Side-chain changes in an antibody Fv modelled against a HicA family toxin

The starting design was an antibody Fv placed against a bacterial HicA family toxin, from a type II toxin-antitoxin system.

Target sequence: MKAREFDSVVAKFRMETRHGRDLHAWLTYEGKVLVRTKRSGGRDDHPKDLVRSQLKLDEQQLHAAIRCTFGREDYLAHLRKKGII

Starting design: VH: EVQLVESGPALVKPTQTLTLTCSFSGFSITTDIVDLSWIRQPPGKALEWLALIYLNEDVDYITYSSSLKTRLTISKDTSKSQVVLTMTNMDPVDTATYYCARVEFYAGVYSNYFDLWGRGTLVTVSS VL: QPVLTQPPSASGTPGQRVTISCSGSSSNIGRNAVSWYQQVPGTAPKLLIYGNSKRPSGVPDRFSGSKSATSASLAISGLQSEDEADYYCAAEDESESGVFVFGGGTKLTVL

Computed backbone of the complex, before any changes:
């Protein structure tokens, strides 16, 4: 996935971020970190399957998150269905 | 109770391959963000980090010590709650206590750290 | 060679305050949080400090950590005989994601 696609998903989910060699992102809910993901600092393609797995998404959900049809509230509801929340 | 238990041979001959198993229990890998790491300590010497593997993903993410990466392989079997480390071409300088450790994350200042350690297993490499 | 530099030894008498330094670089301590581990001889290391200065449950408040620039410090106030142990600092190194480096260790003797 492209760096801008990663950044768009992180922004839509309102994940916290930290820049370093990598861009790290995580979601905190009620004092607990629920998910973490990262990308390298470059604009090269990033491992989509690893990012998808770290976000606890299937391929269709990640695609929908990239295309703006799956937002933060959809994501929180999804995490609740999986028992993460 | 959270536990990590290392197992493997106490004695290995030079050139042989070492296989170590870390058995873990007492924490959720589906809801917690945890990783597992191997660290070794030669007798009377400092701790040396070896490898890290993600526990809670369907896709393996693995990092090795750059100086040892050609000799190391780490894998997991989450159905057995095990992580396996393999180290090829053992040499007497590889004599050490080998630890597995759980890696936790603190978001406040972005900190990864080893919050729980196994008791370790001594591996002697001798001819 | 250990990537992080610690004094090989330190000493104090009961009740004193002792500090143990950990010197790194911009690629590790300069960017990343420091953790500290206590190792009593013959036992596994135990987490003492994480996130530069946070104590896990069960660690007395006489243990404290701090970080400035590329260096970190562990302080032990009210030194006790059971504090005699080896102490290690650790940090992630930005040369690779997920890479950890340790200090060479400091043997603390309680006189």

All structures and all shifts in binding described here were computed, and none was checked by experiment. Numbering is sequential along each chain rather than by an antibody scheme. H: and L: mark the heavy and light chains, and residues without a prefix belong to the target.

The Fv lay across the toxin's strands and a helix. From CDR-H3, H:Phe105, H:Ala107 and H:Tyr110 gathered around Trp26, while H:Ile33 of CDR-H1 rested on Val33, Val35 and Arg36. CDR-H2 ran along the helix from Asp49 to Gln54, with H:Tyr61 against Lys38 and Leu50. The light chain met Arg18, Arg21, Asp22 and Lys38. Each step was compared with the parent sequence, meaning the best design up to that point.

Step 1. H:T30V replaced a CDR-H1 threonine that had no lasting contact with the target. The change was predicted to be neutral and was not kept. The valine only grazed Lys56 and Ile84, and although H:Asn56 gained hydrogen bonds to Ser53, swapping a hydroxyl for a methyl at this edge seemed to matter little.

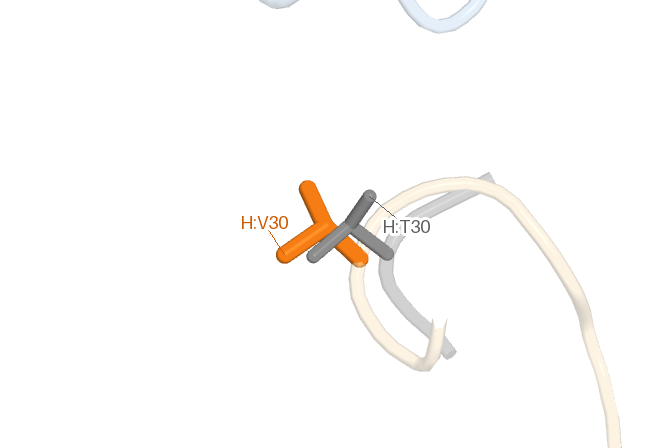
H:T30V, with the old side chain gray and the new one orange; target residues, blue in these close-ups, are too distant to be drawn here. Dashes in these pictures mark polar contacts in a single prediction; the text counts only contacts that most of the models share.

Step 2. L:G98D put a carboxylate in CDR-L3, where the glycine had made no consistent contact. Predicted affinity increased greatly, and the variant became the parent sequence. L:Asp98 formed a salt bridge with Lys38, which gave up its hydrogen bond to L:Ser97. The charge pair probably outweighed both that loss and the aspartate's closeness to the similarly charged Asp22.

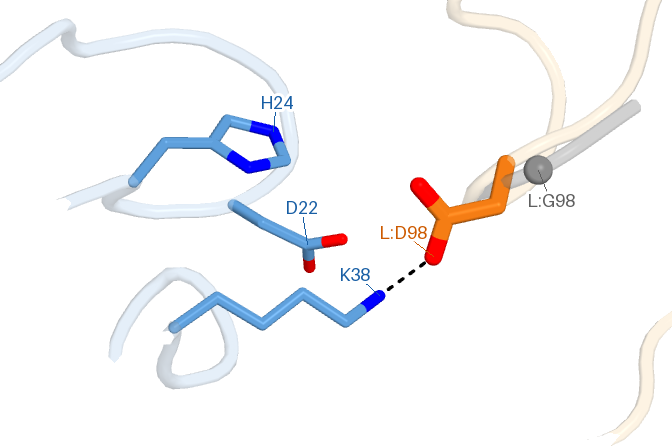
L:G98D with Asp22, His24 and Lys38 of the target.

Step 3. H:N112D altered the CDR-H3 asparagine that hydrogen-bonded to Arg36. Computed binding went down sharply, and the change was dropped. No reliable pose emerged, so there were no contacts to explain the loss. An acid facing an arginine looks attractive, but a charge enclosed in an interface is costly to strip of water, and that may have favored the neutral amide.

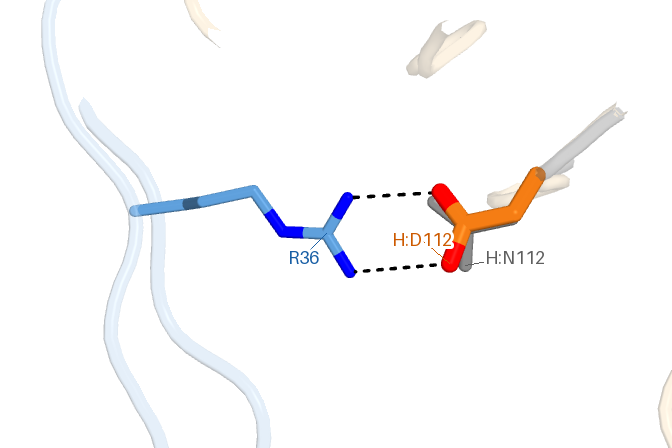
H:N112D beside Arg36.

Step 4. H:Y54D exchanged a CDR-H2 tyrosine that lightly brushed Lys38, Leu50 and Gln54. Predicted binding was much weaker, so the tyrosine stayed. The aspartate found no regular partner, and hydrogen bonds disappeared between H:Asp58 and Ser53, H:Tyr110 and Arg36, and L:Glu94 and Arg21. Perhaps the short side chain left its charge unsatisfied and unsettled the wider fit.

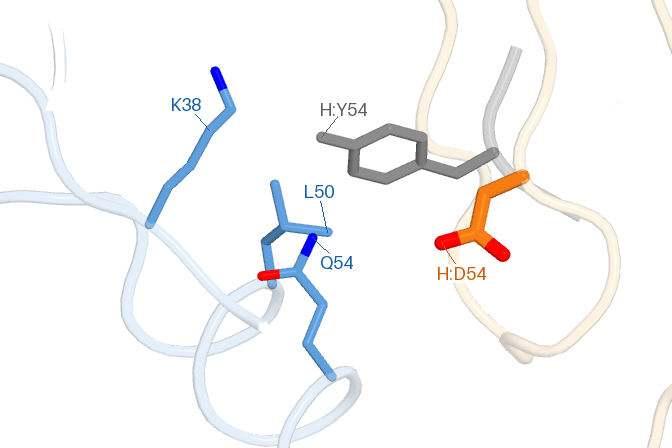
H:Y54D with Lys38, Leu50 and Gln54.

Step 5. H:I33S shortened the CDR-H1 isoleucine that lay against Val33, Val35 and Arg36. The variant was far inferior by the score and was discarded. Serine kept only a glancing contact with Arg36. The valines offer a nonpolar surface, and a small polar side chain presumably could not cover it as the branched hydrocarbon had.

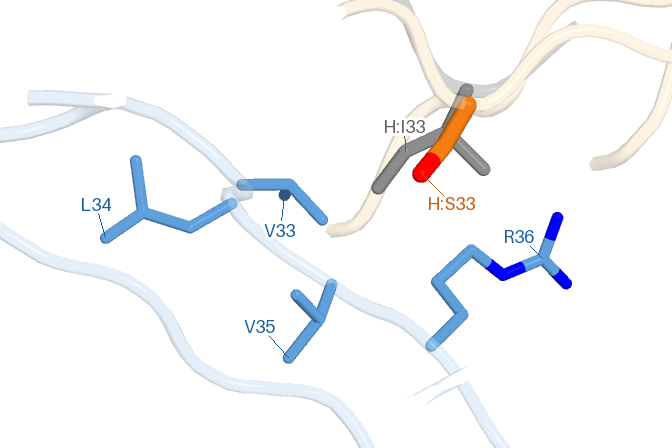
H:I33S against the strand from Val33 to Arg36.

Step 6. H:F105L and H:Y110N together removed two CDR-H3 rings. The phenylalanine had contacted Trp26, Val33 and Arg36, and the tyrosine had covered Arg18, His24 and Trp26 while hydrogen-bonding to His24 and Arg36. The pair was predicted to be strongly deleterious and was rejected. The complex could not be modelled with confidence. Losing flat surfaces suited to tryptophan and arginine was a likely cause, though the blame could not be divided between the changes.

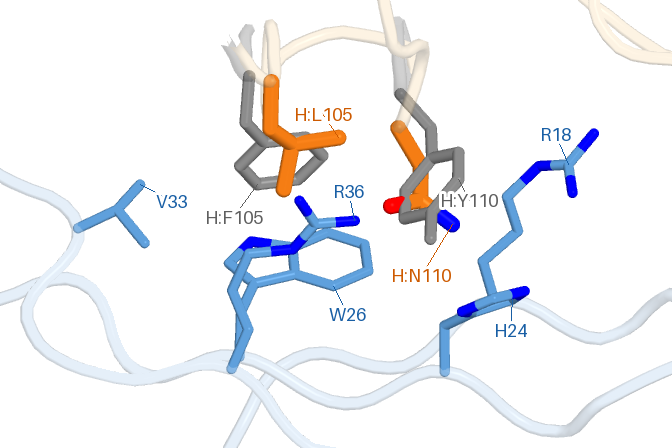
H:F105L and H:Y110N, laid onto the earlier design's pose, with Arg18, His24, Trp26, Val33 and Arg36.

Step 7. H:N56E changed a CDR-H2 asparagine that made hydrogen bonds with Lys56, one involving backbone. Predicted affinity decreased, and the parent sequence stood. The glutamate paired with Arg36 instead, as did H:Asp35, and H:Tyr54 also settled against that arginine. Meanwhile H:Phe105 and H:Tyr110 lost their hold on Arg36, and H:Val59 left Leu50. The new salt bridges apparently drew the arginine away from better partners.

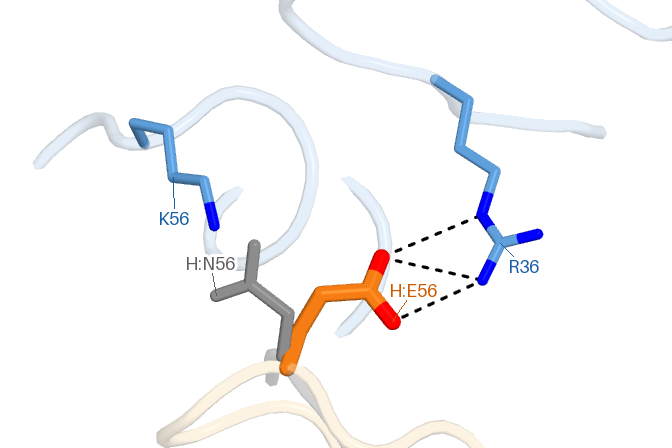
H:N56E with Arg36 and Lys56.

Step 8. L:E94Y replaced a CDR-L3 glutamate that held Arg21 through backbone hydrogen bonds. Computed binding went down, and the change was set aside. The tyrosine preserved those bonds and added packing on Gly20 and Arg21, and H:Glu57 gained a bond to Gln54. However, H:Asp35 again paired with Arg36 while H:Tyr110 lost its bond there. That exchange, or the removal of an acid near Arg18 and Arg21, may have cost more than the ring supplied.

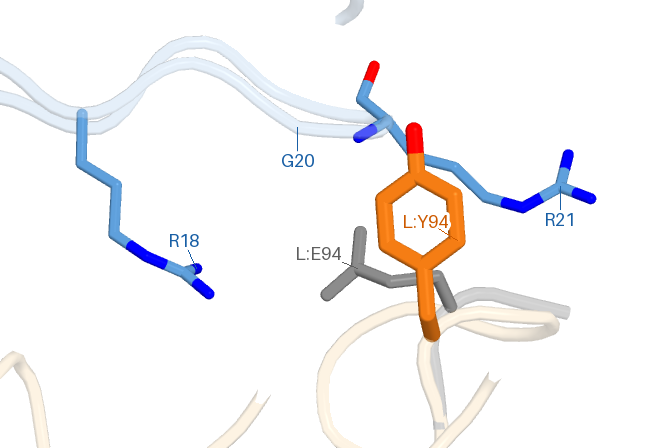
L:E94Y with Arg18, Gly20 and Arg21.

Step 9. H:E57P was combined with L:S95D. The CDR-H2 glutamate had rested on Gln54, and the CDR-L3 serine had made a backbone hydrogen bond to Arg21. Predicted binding was far weaker, and neither change was retained. No trustworthy pose was found. Proline could have distorted the loop along the helix, or another acid could have strained the already acidic CDR-L3, but the two effects were not separable.

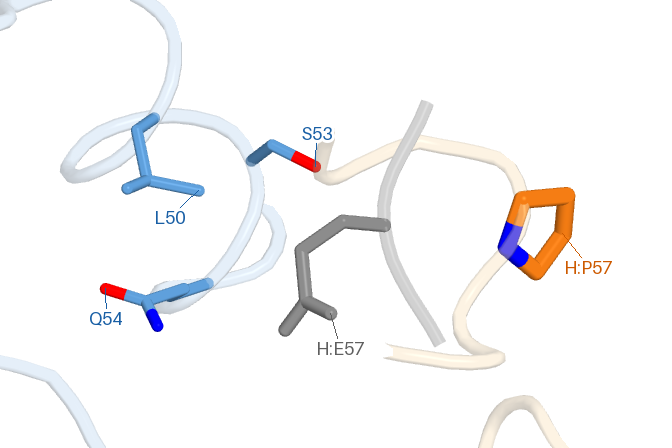
H:E57P, laid onto the earlier design's pose, with Leu50, Ser53 and Gln54.

Step 10. H:F105S, made alone, removed the ring that sat on Trp26, Val33 and Arg36. Predicted affinity decreased steeply, and the phenylalanine remained. The variant had no dependable placement on the toxin. This time the loss belonged to one position, suggesting that the patch needed a large nonpolar side chain to cover it.

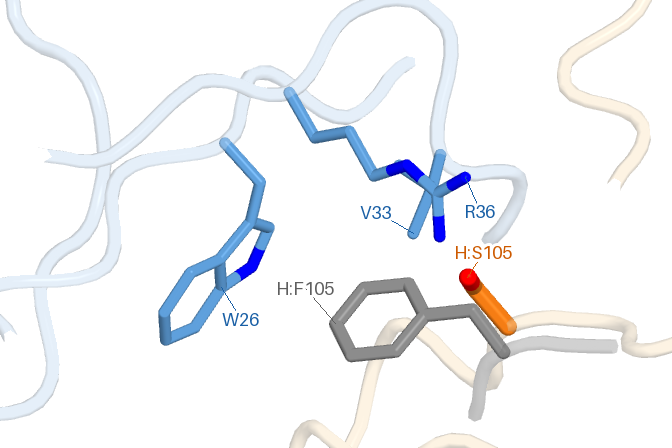
H:F105S with Trp26, Val33 and Arg36.

Step 11. L:R31N came with L:D98E. The CDR-L1 arginine had a backbone hydrogen bond to Arg18, and the aspartate was bridged to Lys38 near Asp22. The combination was predicted to be deleterious and was not adopted. L:Asn31 kept the backbone bond, but L:Glu98 made no stable contact, and L:Ser95 lost its bond to Arg21. A longer acid may have been poorly placed for Lys38, although L:R31N could also have contributed.

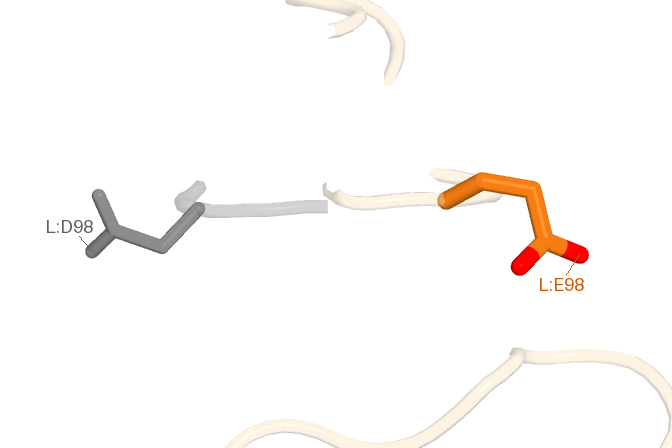
L:D98E, with the old binder laid onto the new pose and no target residue near enough to draw.

Step 12. H:D35Q and H:N112Q introduced two glutamines. The CDR-H1 aspartate had no persistent contact in the parent sequence, whereas the asparagine hydrogen-bonded to Arg36. Computed binding went up, and both changes were carried forward. Each glutamine hydrogen-bonded to Arg36. H:Tyr54 now reached the Arg36 backbone and lay against Gln54, and H:Ile29 gained a backbone bond to Lys56, while H:Asp58 lost one to Ser53. Long neutral amides seemed to suit this arginine, but neither could be credited alone.

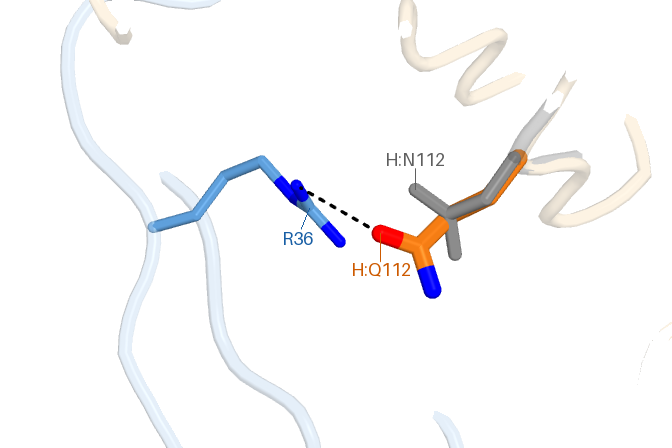
H:N112Q beside Arg36.

Step 13. H:D58F and L:D98A removed two acids. H:Asp58 in CDR-H2 had a salt bridge with Arg52 and a hydrogen bond to Ser53, and L:Asp98 still paired with Lys38. By the score this variant was much inferior, and it was abandoned. The phenylalanine merely skimmed Ser53 and the alanine Arg21. H:Tyr54 also lost its contacts with Arg36 and Gln54, and a salt bridge from H:Glu57 to Lys82 vanished. The combined loss of charge pairs probably explained the drop.

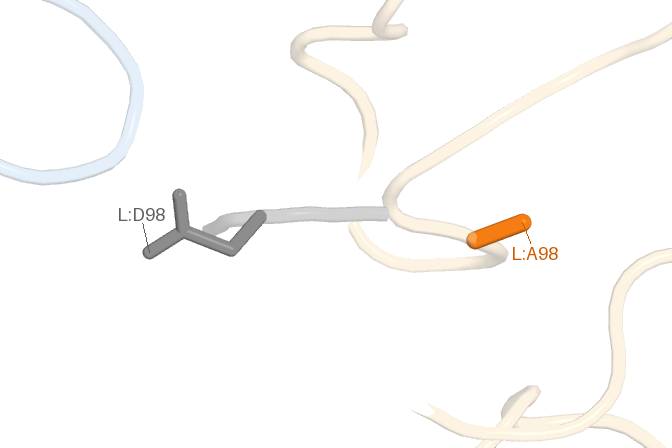
L:D98A, with the old binder laid onto the new pose and no target residue within drawing range.

Step 14. L:E96D trimmed one methylene from a CDR-L3 glutamate in marginal contact with Arg21. Predicted affinity was essentially unchanged, and the parent sequence was retained. The aspartate touched Arg21 just as lightly, so side-chain length appeared unimportant here when the charge was preserved.

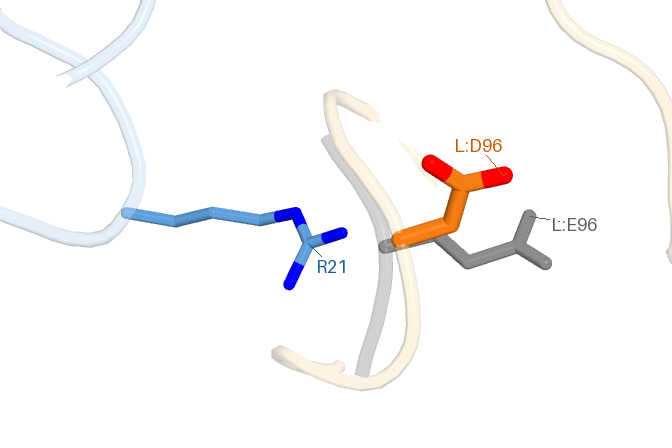
L:E96D beside Arg21.

Step 15. H:Y54E replaced the tyrosine that now bonded to the Arg36 backbone and leaned on Gln54. Predicted binding was stronger, and this became the parent sequence. The glutamate hydrogen-bonded to Gln54, although H:Gln35 lost its bond to Arg36 and H:Asn56 eased away from Ser53 and Gln54. Its extra methylene may have let it reach a partner that aspartate missed in step 4. The background differed too, since the acid at H:35 had been removed in the meantime.

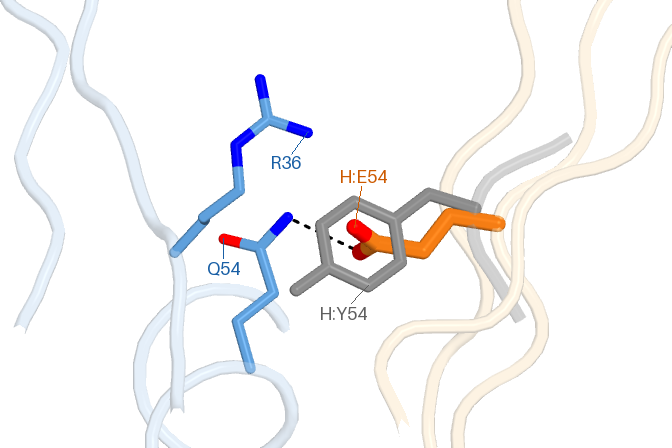
H:Y54E with Arg36 and Gln54.

Step 16. H:N56I was paired with the reversion L:D98G. The asparagine only grazed Leu50, Ser53 and Gln54, and the aspartate lay near Asp22, by now without its bridge to Lys38. Predicted affinity decreased, so both were left out. The isoleucine settled on Gln54, and the glycine made no lasting contact. H:Val59 traded its backbone bond to Ser53 for packing, and the links from H:Ile29 to Lys56 and H:Glu57 to Lys82 were lost. Added nonpolar contact seemingly did not repay the polar losses, though either change could have been responsible.

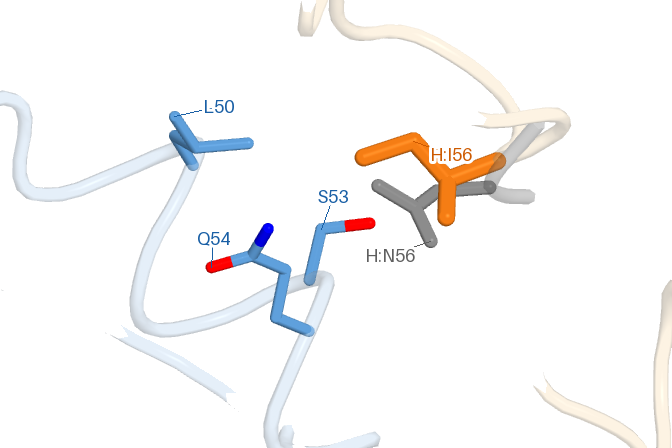
H:N56I with Leu50, Ser53 and Gln54.

Step 17. H:Q35E and H:E54N moved a negative charge from CDR-H2 to CDR-H1. The glutamine had been in faint contact with Arg36, and the glutamate had hydrogen-bonded to Gln54. Computed binding went down, and the pair was not kept. H:Glu35 was no better engaged, and H:Asn54 found no partner. H:Asp32 gained a salt bridge with Lys32, H:Asn56 replaced H:Ile29 in bonding to Lys56, and H:Glu57 left Lys82 for Ser53. A short side chain at H:54 again seemed to lack reach, but the acid restored at H:35 may have shared the blame.

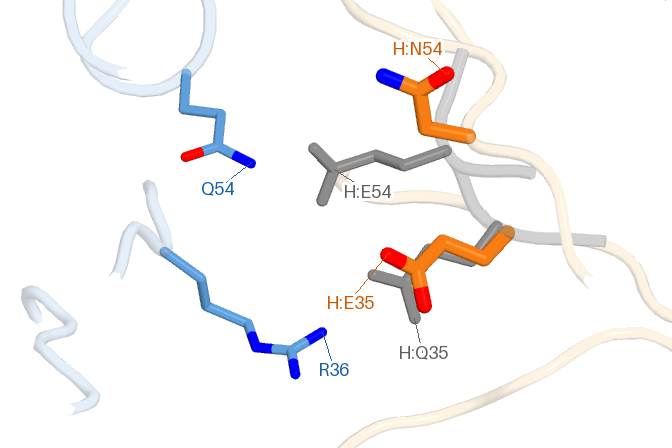
H:Q35E and H:E54N with Arg36 and Gln54.

The best design was the one from step 15, carrying H:D35Q, H:Y54E, H:N112Q and L:G98D. Its predicted binding was far stronger than that of the start, and its interface was modelled with confidence.

Final design: VH: EVQLVESGPALVKPTQTLTLTCSFSGFSITTDIVQLSWIRQPPGKALEWLALIELNEDVDYITYSSSLKTRLTISKDTSKSQVVLTMTNMDPVDTATYYCARVEFYAGVYSQYFDLWGRGTLVTVSS VL: QPVLTQPPSASGTPGQRVTISCSGSSSNIGRNAVSWYQQVPGTAPKLLIYGNSKRPSGVPDRFSGSKSATSASLAISGLQSEDEADYYCAAEDESESDVFVFGGGTKLTVL

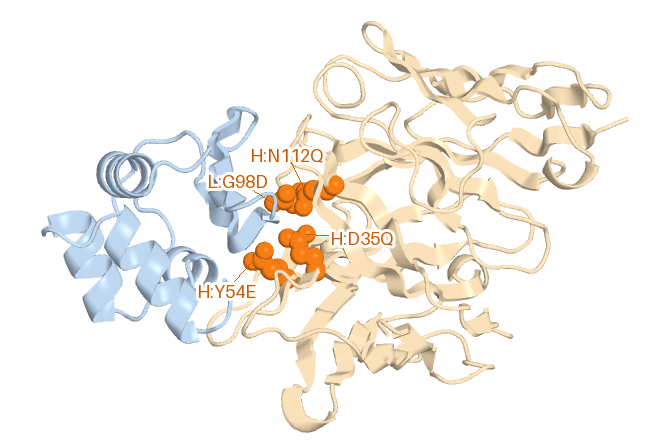
The whole final complex, with the target pale blue, the binder pale orange and side chains that differ from the start as orange spheres.

The predictions favored a nonpolar core on the toxin's strands: a branched side chain at H:33 over Val33 and Val35, and aromatic rings at H:105 and H:110 around Trp26. At Arg36 they favored neutral partners, namely the H:110 tyrosine and an amide at H:112, with glutamines at H:35 and H:112 doing well as a pair.

Around that core they favored acids of the proper reach. Glutamate at H:54 met Gln54, while H:Glu57 and H:Asp58 paired with Lys82 and Arg52. Aspartate at L:98 gave the largest predicted gain, although its bridge to Lys38 was absent from the final model, where H:Tyr61 held that lysine. The things to avoid were shrinking the core side chains, placing short polar residues at H:54, and adding acids aimed at Arg36, where an apparent salt bridge could come at the expense of the aromatic contacts.